Designing a minibinder against a putative FlgJ-like protein from Legionella

A binder at this site has to cover greasy side chains that lie among charged ones, while also meeting a loop whose backbone offers hydrogen bonds. Burying the nonpolar surface can pay, but stripping water from a polar group without supplying a partner carries a cost. The target is a putative FlgJ-like protein from Legionella, possibly just one domain of it, and the binder is an 87-residue helical miniprotein. All structures and binding effects described here come from computation, and none is a laboratory measurement.

Target sequence: MNTGCNSITPHPQLLEVLFACRQRSARVFNDVLGLHDVDHLAIGFVSPQQQLLILSSTPALEFNLFSRHLWRFDQSYSLTWITKQGFAGWQSLYHPACYHELFYYKQLKTHYRRGHSLAVANKHQPLVFSYASHKDTETGDISRDLGKMGYYCAQLLQPLVEPLGF

Starting binder: MARLPDESLEEFVERILRSAERALDSGNPEEFFSRHASFFEGGDESEEEFRRRFRDWSDDDRRDRIRRFARRLENILDWLRKQEREA

A model of the two together, with the target as the first chain:
Amino acid sequence: MNTGCNSITPHPQLLEVLFACRQRSARVFNDVLGLHDVDHLAIGFVSPQQQLLILSSTPALEFNLFSRHLWRFDQSYSLTWITKQGFAGWQSLYHPACYHELFYYKQLKTHYRRGHSLAVANKHQPLVFSYASHKDTETGDISRDLGKMGYYCAQLLQPLVEPLGF
Amino acid sequence: MARLPDESLEEFVERILRSAERALDSGNPEEFFSRHASFFEGGDESEEEFRRRFRDWSDDDRRDRIRRFARRLENILDWLRKQEREA
């Protein structure tokens, strides 16, 4: 559960930005979608005040997580996990208390058979890349390639979040 | 679409771009879209919906779509090459 002074919180405009930037974000994500069978890419930006904004190729996914307060049980949004700069499958990141709800909204409802999250830093700014595929046959070590795809998109999308302090 | 064993991301993107070039020069645009369908699935339009609309396109429209796709992949390819030079 993501609580306390070492946790991140959603920026008050997270849900608004998610949809307001949908078309501009999609133009960037479309440069990389399809590579490695990736059907979904979302980028979480963490501000110096430990607030979160997200730009997503599937905004409905994040809308469900944040409007239903399920994000608190998704370890990919815990500051502890993000600062470890890890790479992990989504199911390993679902807190047991809300595992079935997270699985439903992130994978069953979306038809994403596999999901992975990758935490990185960009000049000391924490970033969380979230990837998913409709296929479940992903194999091999592709985390470096996913990182490059995420960084490419993040550097183009950064100007959309900078006015809000990100 | 998965990359080949030992293929870098740059080499992977280059291979897809070469496939697009071949389709534009002398290939079959329909075969190109079939081979690379994962790049056209998503958003508001499924692969099947895209294929139905695609069948009604002129040859010029099909080729223009391949050119637009190639330009998008060139964006990340150029970025990848720049990152390599700065490494």

In the starting model, the binder's N-terminus, Phe12, Val13 and Phe39 gather around the target loop running from Leu33 to Asp37. The binder's fourth helix lies against helical target residues, including Asn30 to Val32, Lys148 and Tyr152. Each candidate is made from and compared with the reference, the best design so far. Mutations always refer to the binder.

The first candidate, Leu80Tyr, gives a large predicted loss. Leu80, in the fourth helix, rests against the target's Lys148, whereas the tyrosine variant has no reliable binding pose. Leucine suits the nonpolar stem of a lysine, and a longer, rigid ring may not fit there.

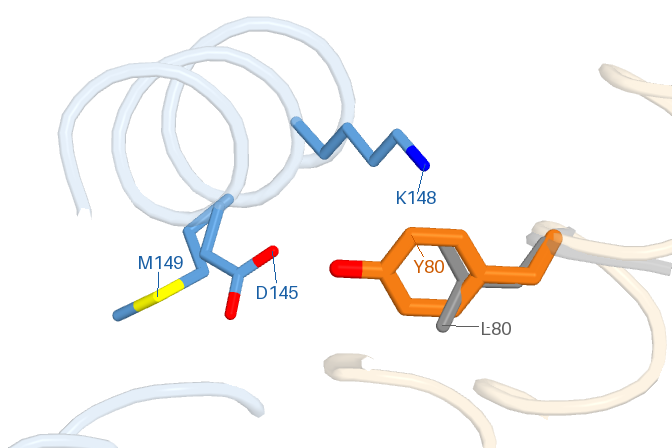
Leu80Tyr overlaid on the reference pose near target Asp145, Lys148 and Met149, with the old side chain gray, the new one orange and target residues blue. Dashes in these pictures mark polar contacts in a single prediction; the text counts only contacts that most of the models share.

With Phe12Leu, predicted affinity is much lower. Phe12, in the first helix, lies on the target's Leu35 and His36. Leu12 instead meets target Asp31 and Tyr152, because the binder docks differently. The broad aromatic face probably helps to favor the original arrangement.

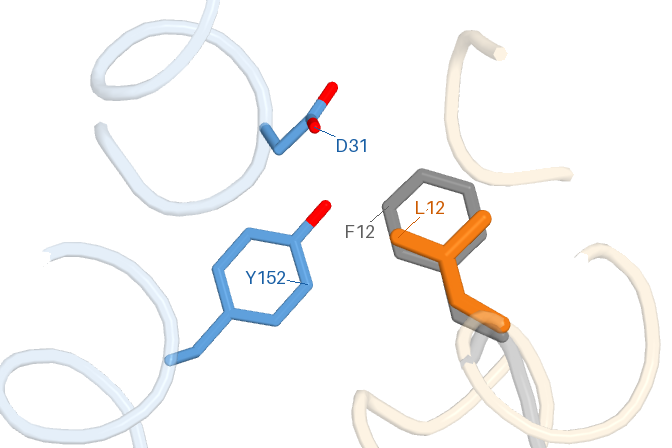
Phe12Leu with target Asp31 and Tyr152, the old binder overlaid on the new pose.

Gly43Ala is predicted to be helpful and becomes the reference. The glycine, in a binder loop, has no consistent target contact, and alanine only grazes the target's His134. So light a touch explains little, although alanine may also stiffen the loop.

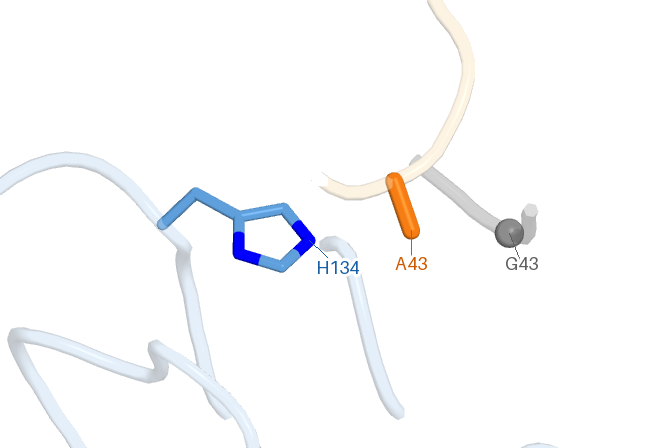
Gly43Ala beside target His134, the old binder overlaid on the new pose.

Arg3Lys is predicted to be very harmful. In the binder's N-terminal loop, Arg3 leans on target His36, hydrogen-bonds to the backbone of Asp141 and forms a salt bridge with Asp145. Lysine keeps the charge, yet no dependable pose emerges. Arginine's flat guanidinium group can serve several partners at once, which lysine's amine probably cannot match here.

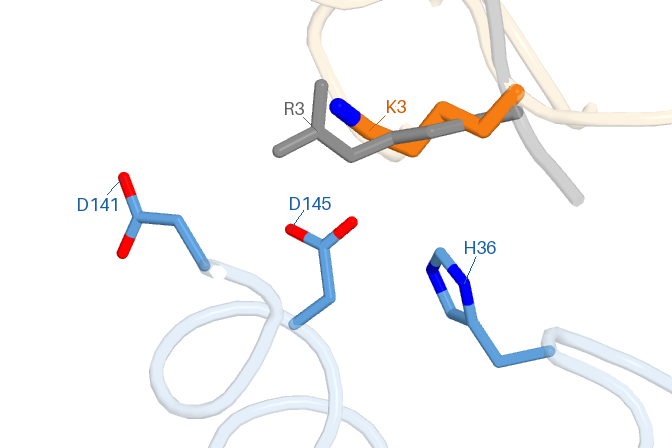
Arg3Lys overlaid on the reference pose near target His36, Asp141 and Asp145.

Phe39Tyr brings a predicted loss. Phe39, in the second helix, covers target Gly34 and Leu35, while tyrosine sits against Leu33 and Gly34. The backbone hydrogen bond from binder Met1 to target Gly34 also disappears. The added hydroxyl seems to move the ring off a good nonpolar partner.

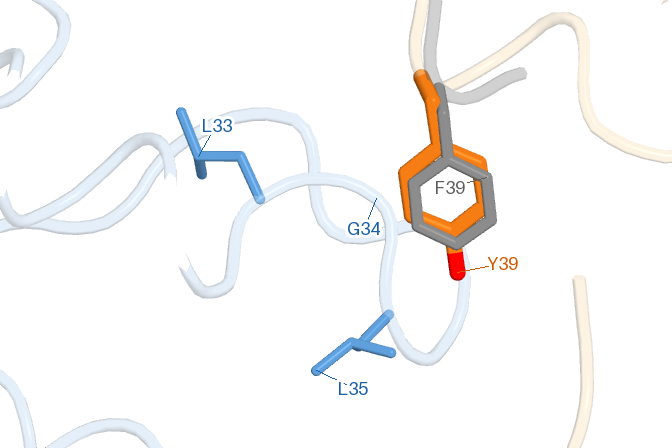
Phe39Tyr with target Leu33, Gly34 and Leu35.

For Asp44Tyr+Asn75Tyr+Ile76Leu, predicted affinity is far lower. In the reference, the binder's loop residue Asp44 brushes target His111, while in the fourth helix Asn75 hydrogen-bonds to target Asp31 and Ile76 contacts target Tyr152. The variant cannot be placed with confidence, and the loss cannot be pinned on any one mutation.

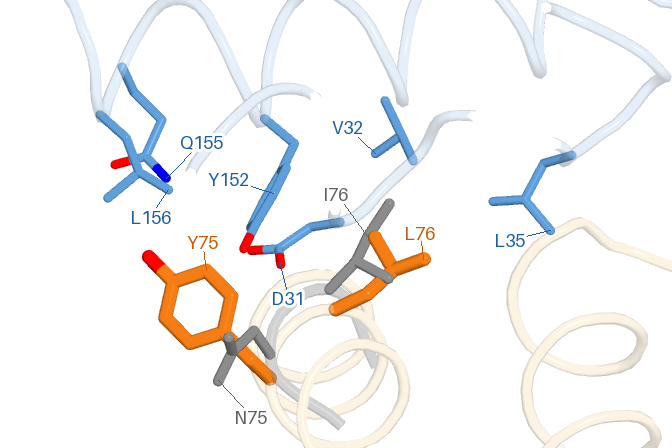
Asn75Tyr and Ile76Leu overlaid on the reference pose near target Asp31, Val32, Leu35, Tyr152, Gln155 and Leu156.

Ser38Thr+Glu41Lys+Ile76Phe yields a predicted gain, and all three mutations enter the reference. Binder position 38, in the second helix, trades faint contacts with target Asp37 and Lys135 for faint ones with Gly34 and Asp39. Loop position 41 has no steady partner before or after. Where Ile76 meets only the target's Tyr152, Phe76 also reaches Val32, Leu35, Lys148 and Met149.

Filling this largely hydrophobic patch is a plausible source of the gain, though the mutation is not tested alone. The gain comes even as binder Arg3 and Asn75 lose their hydrogen bonds to target Asp141 and Asp31, and binder Trp79 leaves target Gln155.

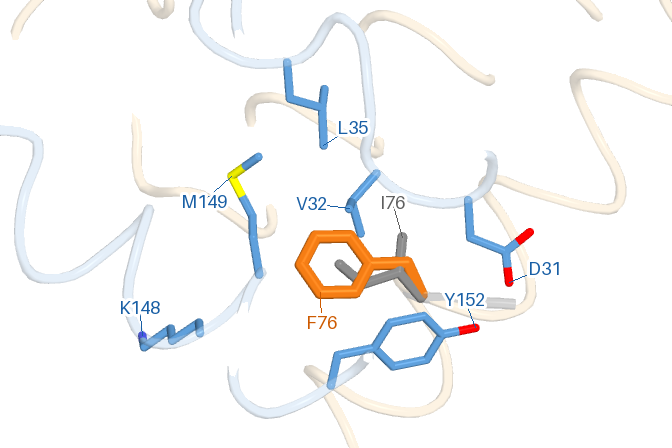
Ile76Phe with target Asp31, Val32, Leu35, Lys148, Met149 and Tyr152.

Met1Val+Phe12Leu+Thr38Arg is predicted to be harmful. Binder Val1 keeps the backbone pairing with the target loop, Leu12 this time stays on target Leu35 and His36, and Arg38 makes a salt bridge with target Asp39. Elsewhere, binder Arg3 picks up target Ile142 but loses its salt bridge to Asp145, and binder Arg72 leaves target Asp31. Leu12 is a suspect, given its earlier result, but these effects cannot be separated.

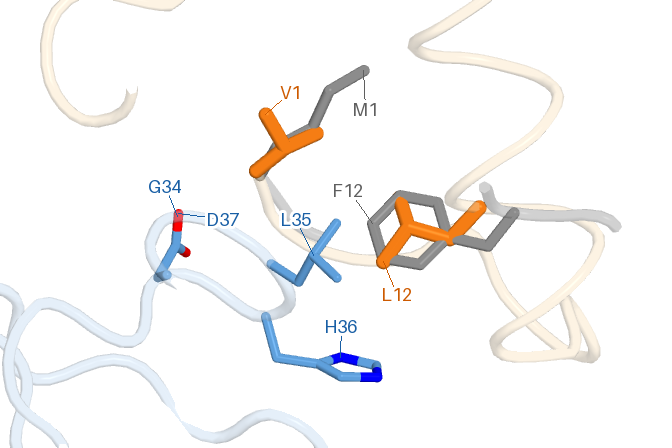
Met1Val and Phe12Leu with target Gly34, Leu35, His36 and Asp37.

Phe39Tyr, now in the updated reference, lowers predicted affinity. Phenylalanine spans target Leu33, Gly34 and Leu35, and tyrosine again gives up Leu35 while binder Met1 loses its bond to Gly34. A new hydrogen bond from binder Trp79 to target Gln155 does not make up the difference. The repeat suggests that this spot accommodates a hydroxyl poorly.

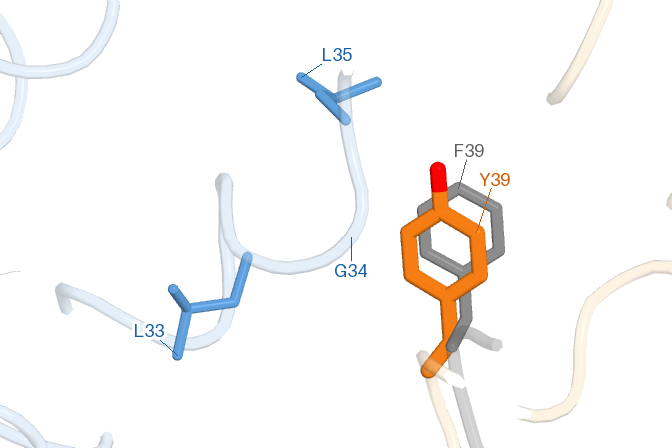
Phe39Tyr in the updated reference, with target Leu33, Gly34 and Leu35.

A predicted loss accompanies Phe76Tyr. The ring retains target Val32, Leu35, Met149 and Tyr152 but loses Lys148. Binder Val13 also slips off target Leu35, although Trp79 gains a hydrogen bond to target Gln155. The hydroxyl has no evident bonding partner, so burying it probably costs more than it returns.

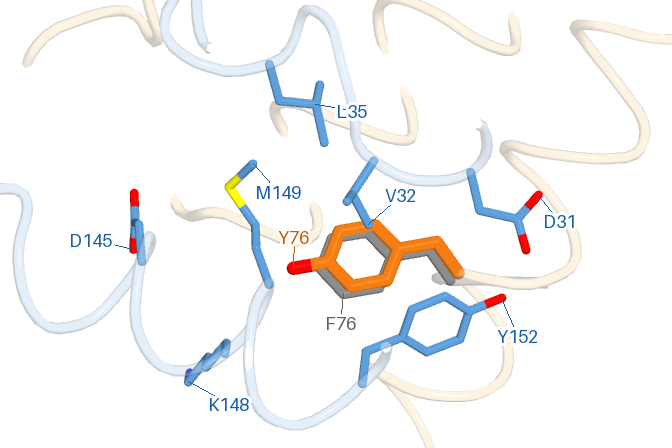
Phe76Tyr with target Asp31, Val32, Leu35, Asp145, Lys148, Met149 and Tyr152.

Leu9Tyr+Arg72Asn+Trp79Val produces a large predicted loss. Leu9, in the first helix, normally contacts target Asp145 and Lys148. In the fourth helix, Arg72 lies along target Asn30 and Asp31, and Trp79 covers target Lys148, Tyr151 and Tyr152. The variant has no trustworthy pose. Valine offers far less surface than tryptophan, but any of the three changes could contribute.

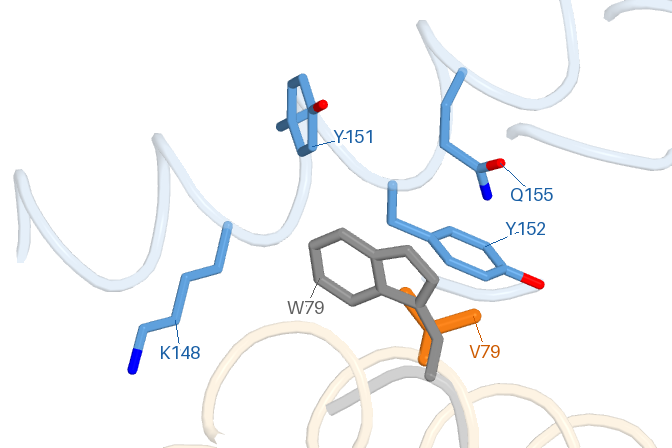
Trp79Val overlaid on the reference pose near target Lys148, Tyr151, Tyr152 and Gln155.

Predicted affinity is lower with Met1Val+Leu17Ile+Gln83Glu. Binder position 1 keeps backbone bonds to target His36 and Asp37 but loses Gly34. Position 17, in the first helix, has no lasting target contact either way. Glu83, in the fourth helix, newly skims target Gln155, to which binder Trp79 now hydrogen-bonds. These small shifts do not clearly explain the loss.

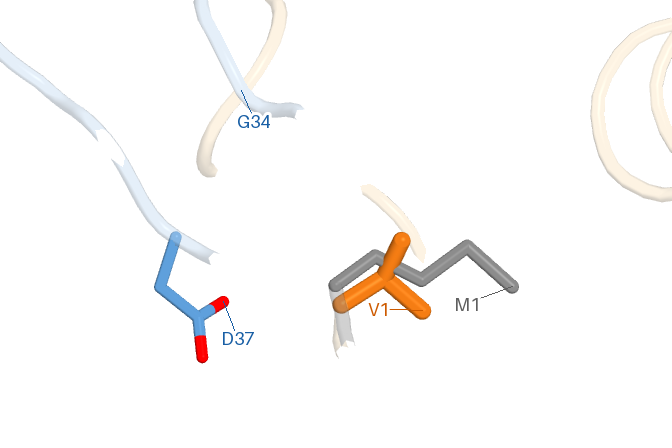
Met1Val with target Gly34 and Asp37.

Met1Val+Phe12Tyr+Phe39Leu is predicted to be harmful. Binder Tyr12 stays on target Leu35 and His36 and adds a hydrogen bond to the His36 backbone, and binder Leu73 reaches Leu35. However, Val1 no longer holds the target loop, and Leu39 keeps only Gly34 of the stretch that phenylalanine covers. Weaker coverage of the loop may outweigh the additions, though no single mutation can be blamed.

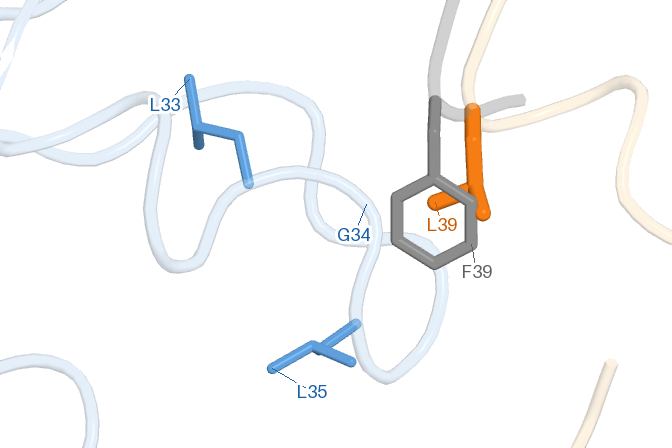
Phe39Leu with target Leu33, Gly34 and Leu35.

Asp44Arg gives a predicted gain and is carried into the reference. The short aspartate in this binder loop scarcely reaches the target's His111, whereas arginine settles against it. Length and a flat end group suited to a histidine ring probably help, and no new salt bridge appears.

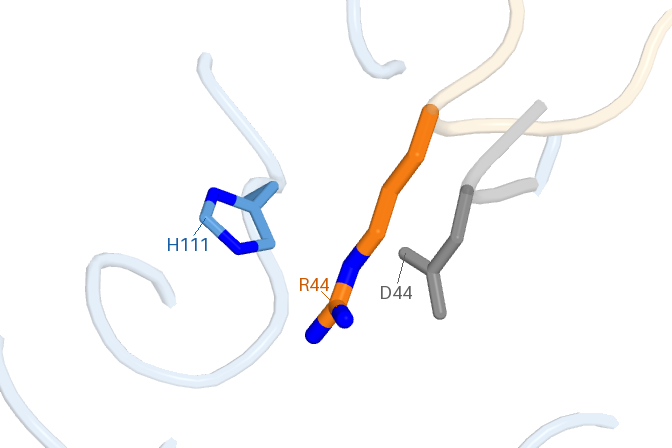
Asp44Arg with target His111.

With Arg72Asn alone, predicted affinity is much lower. Arg72 rests on target Asn30 and Asp31, but asparagine finds no stable partner. The binder shifts, and its Met1 loses backbone bonds to target Gly34 and His36. The long, positive side chain appears to steady the whole pose.

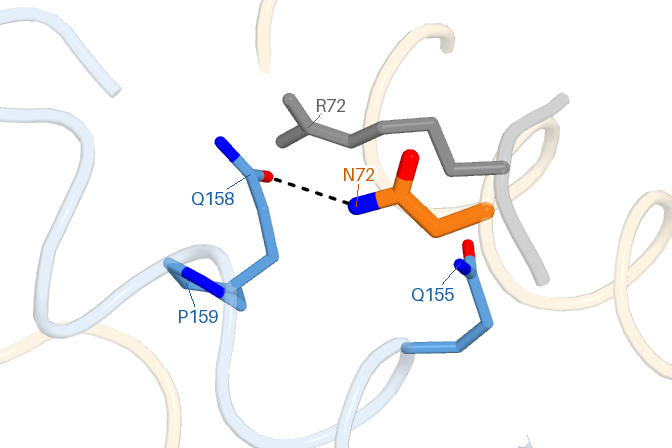
Arg72Asn with target Gln155, Gln158 and Pro159, the old binder overlaid on the new pose.

The best design overall carries Ser38Thr+Glu41Lys+Gly43Ala+Asp44Arg+Ile76Phe. Its predicted affinity is far higher than that of the starting binder, and its interface is modelled with confidence.

Final binder: MARLPDESLEEFVERILRSAERALDSGNPEEFFSRHATFFKGARESEEEFRRRFRDWSDDDRRDRIRRFARRLENFLDWLRKQEREA

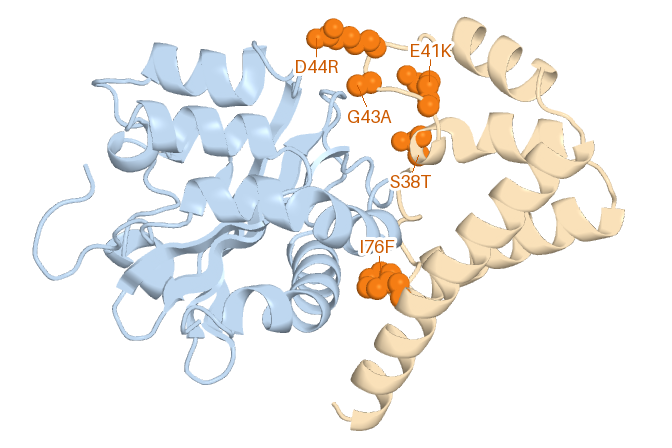
The final complex, with the target pale blue, the binder pale orange and side chains that differ from the start shown as orange spheres.

For this target, the predictions favor a nonpolar core built around its Leu35. Binder Phe12, Val13 and Phe39 cover that loop, while Phe76 bridges from it to target Val32, Met149 and Tyr152. Binder Leu9, Trp79 and Leu80 surround target Lys148, with Trp79 also reaching Tyr151, Tyr152 and Gln155, although Leu9 and Trp79 are never tested singly.

Around that core, the models favor a binder N-terminus paired with the backbone of target Gly34, His36 and Asp37. They prefer arginine at binder position 3 for target Asp145, at 44 for His111 and at 72 for Asn30 and Asp31, along with alanine at 43 beside His134. They argue against tyrosine at binder positions 39, 76 and 80, leucine at 12, lysine at 3 and asparagine at 72. An extra hydrogen bond or salt bridge does not by itself ensure a predicted gain, particularly when existing contacts give way.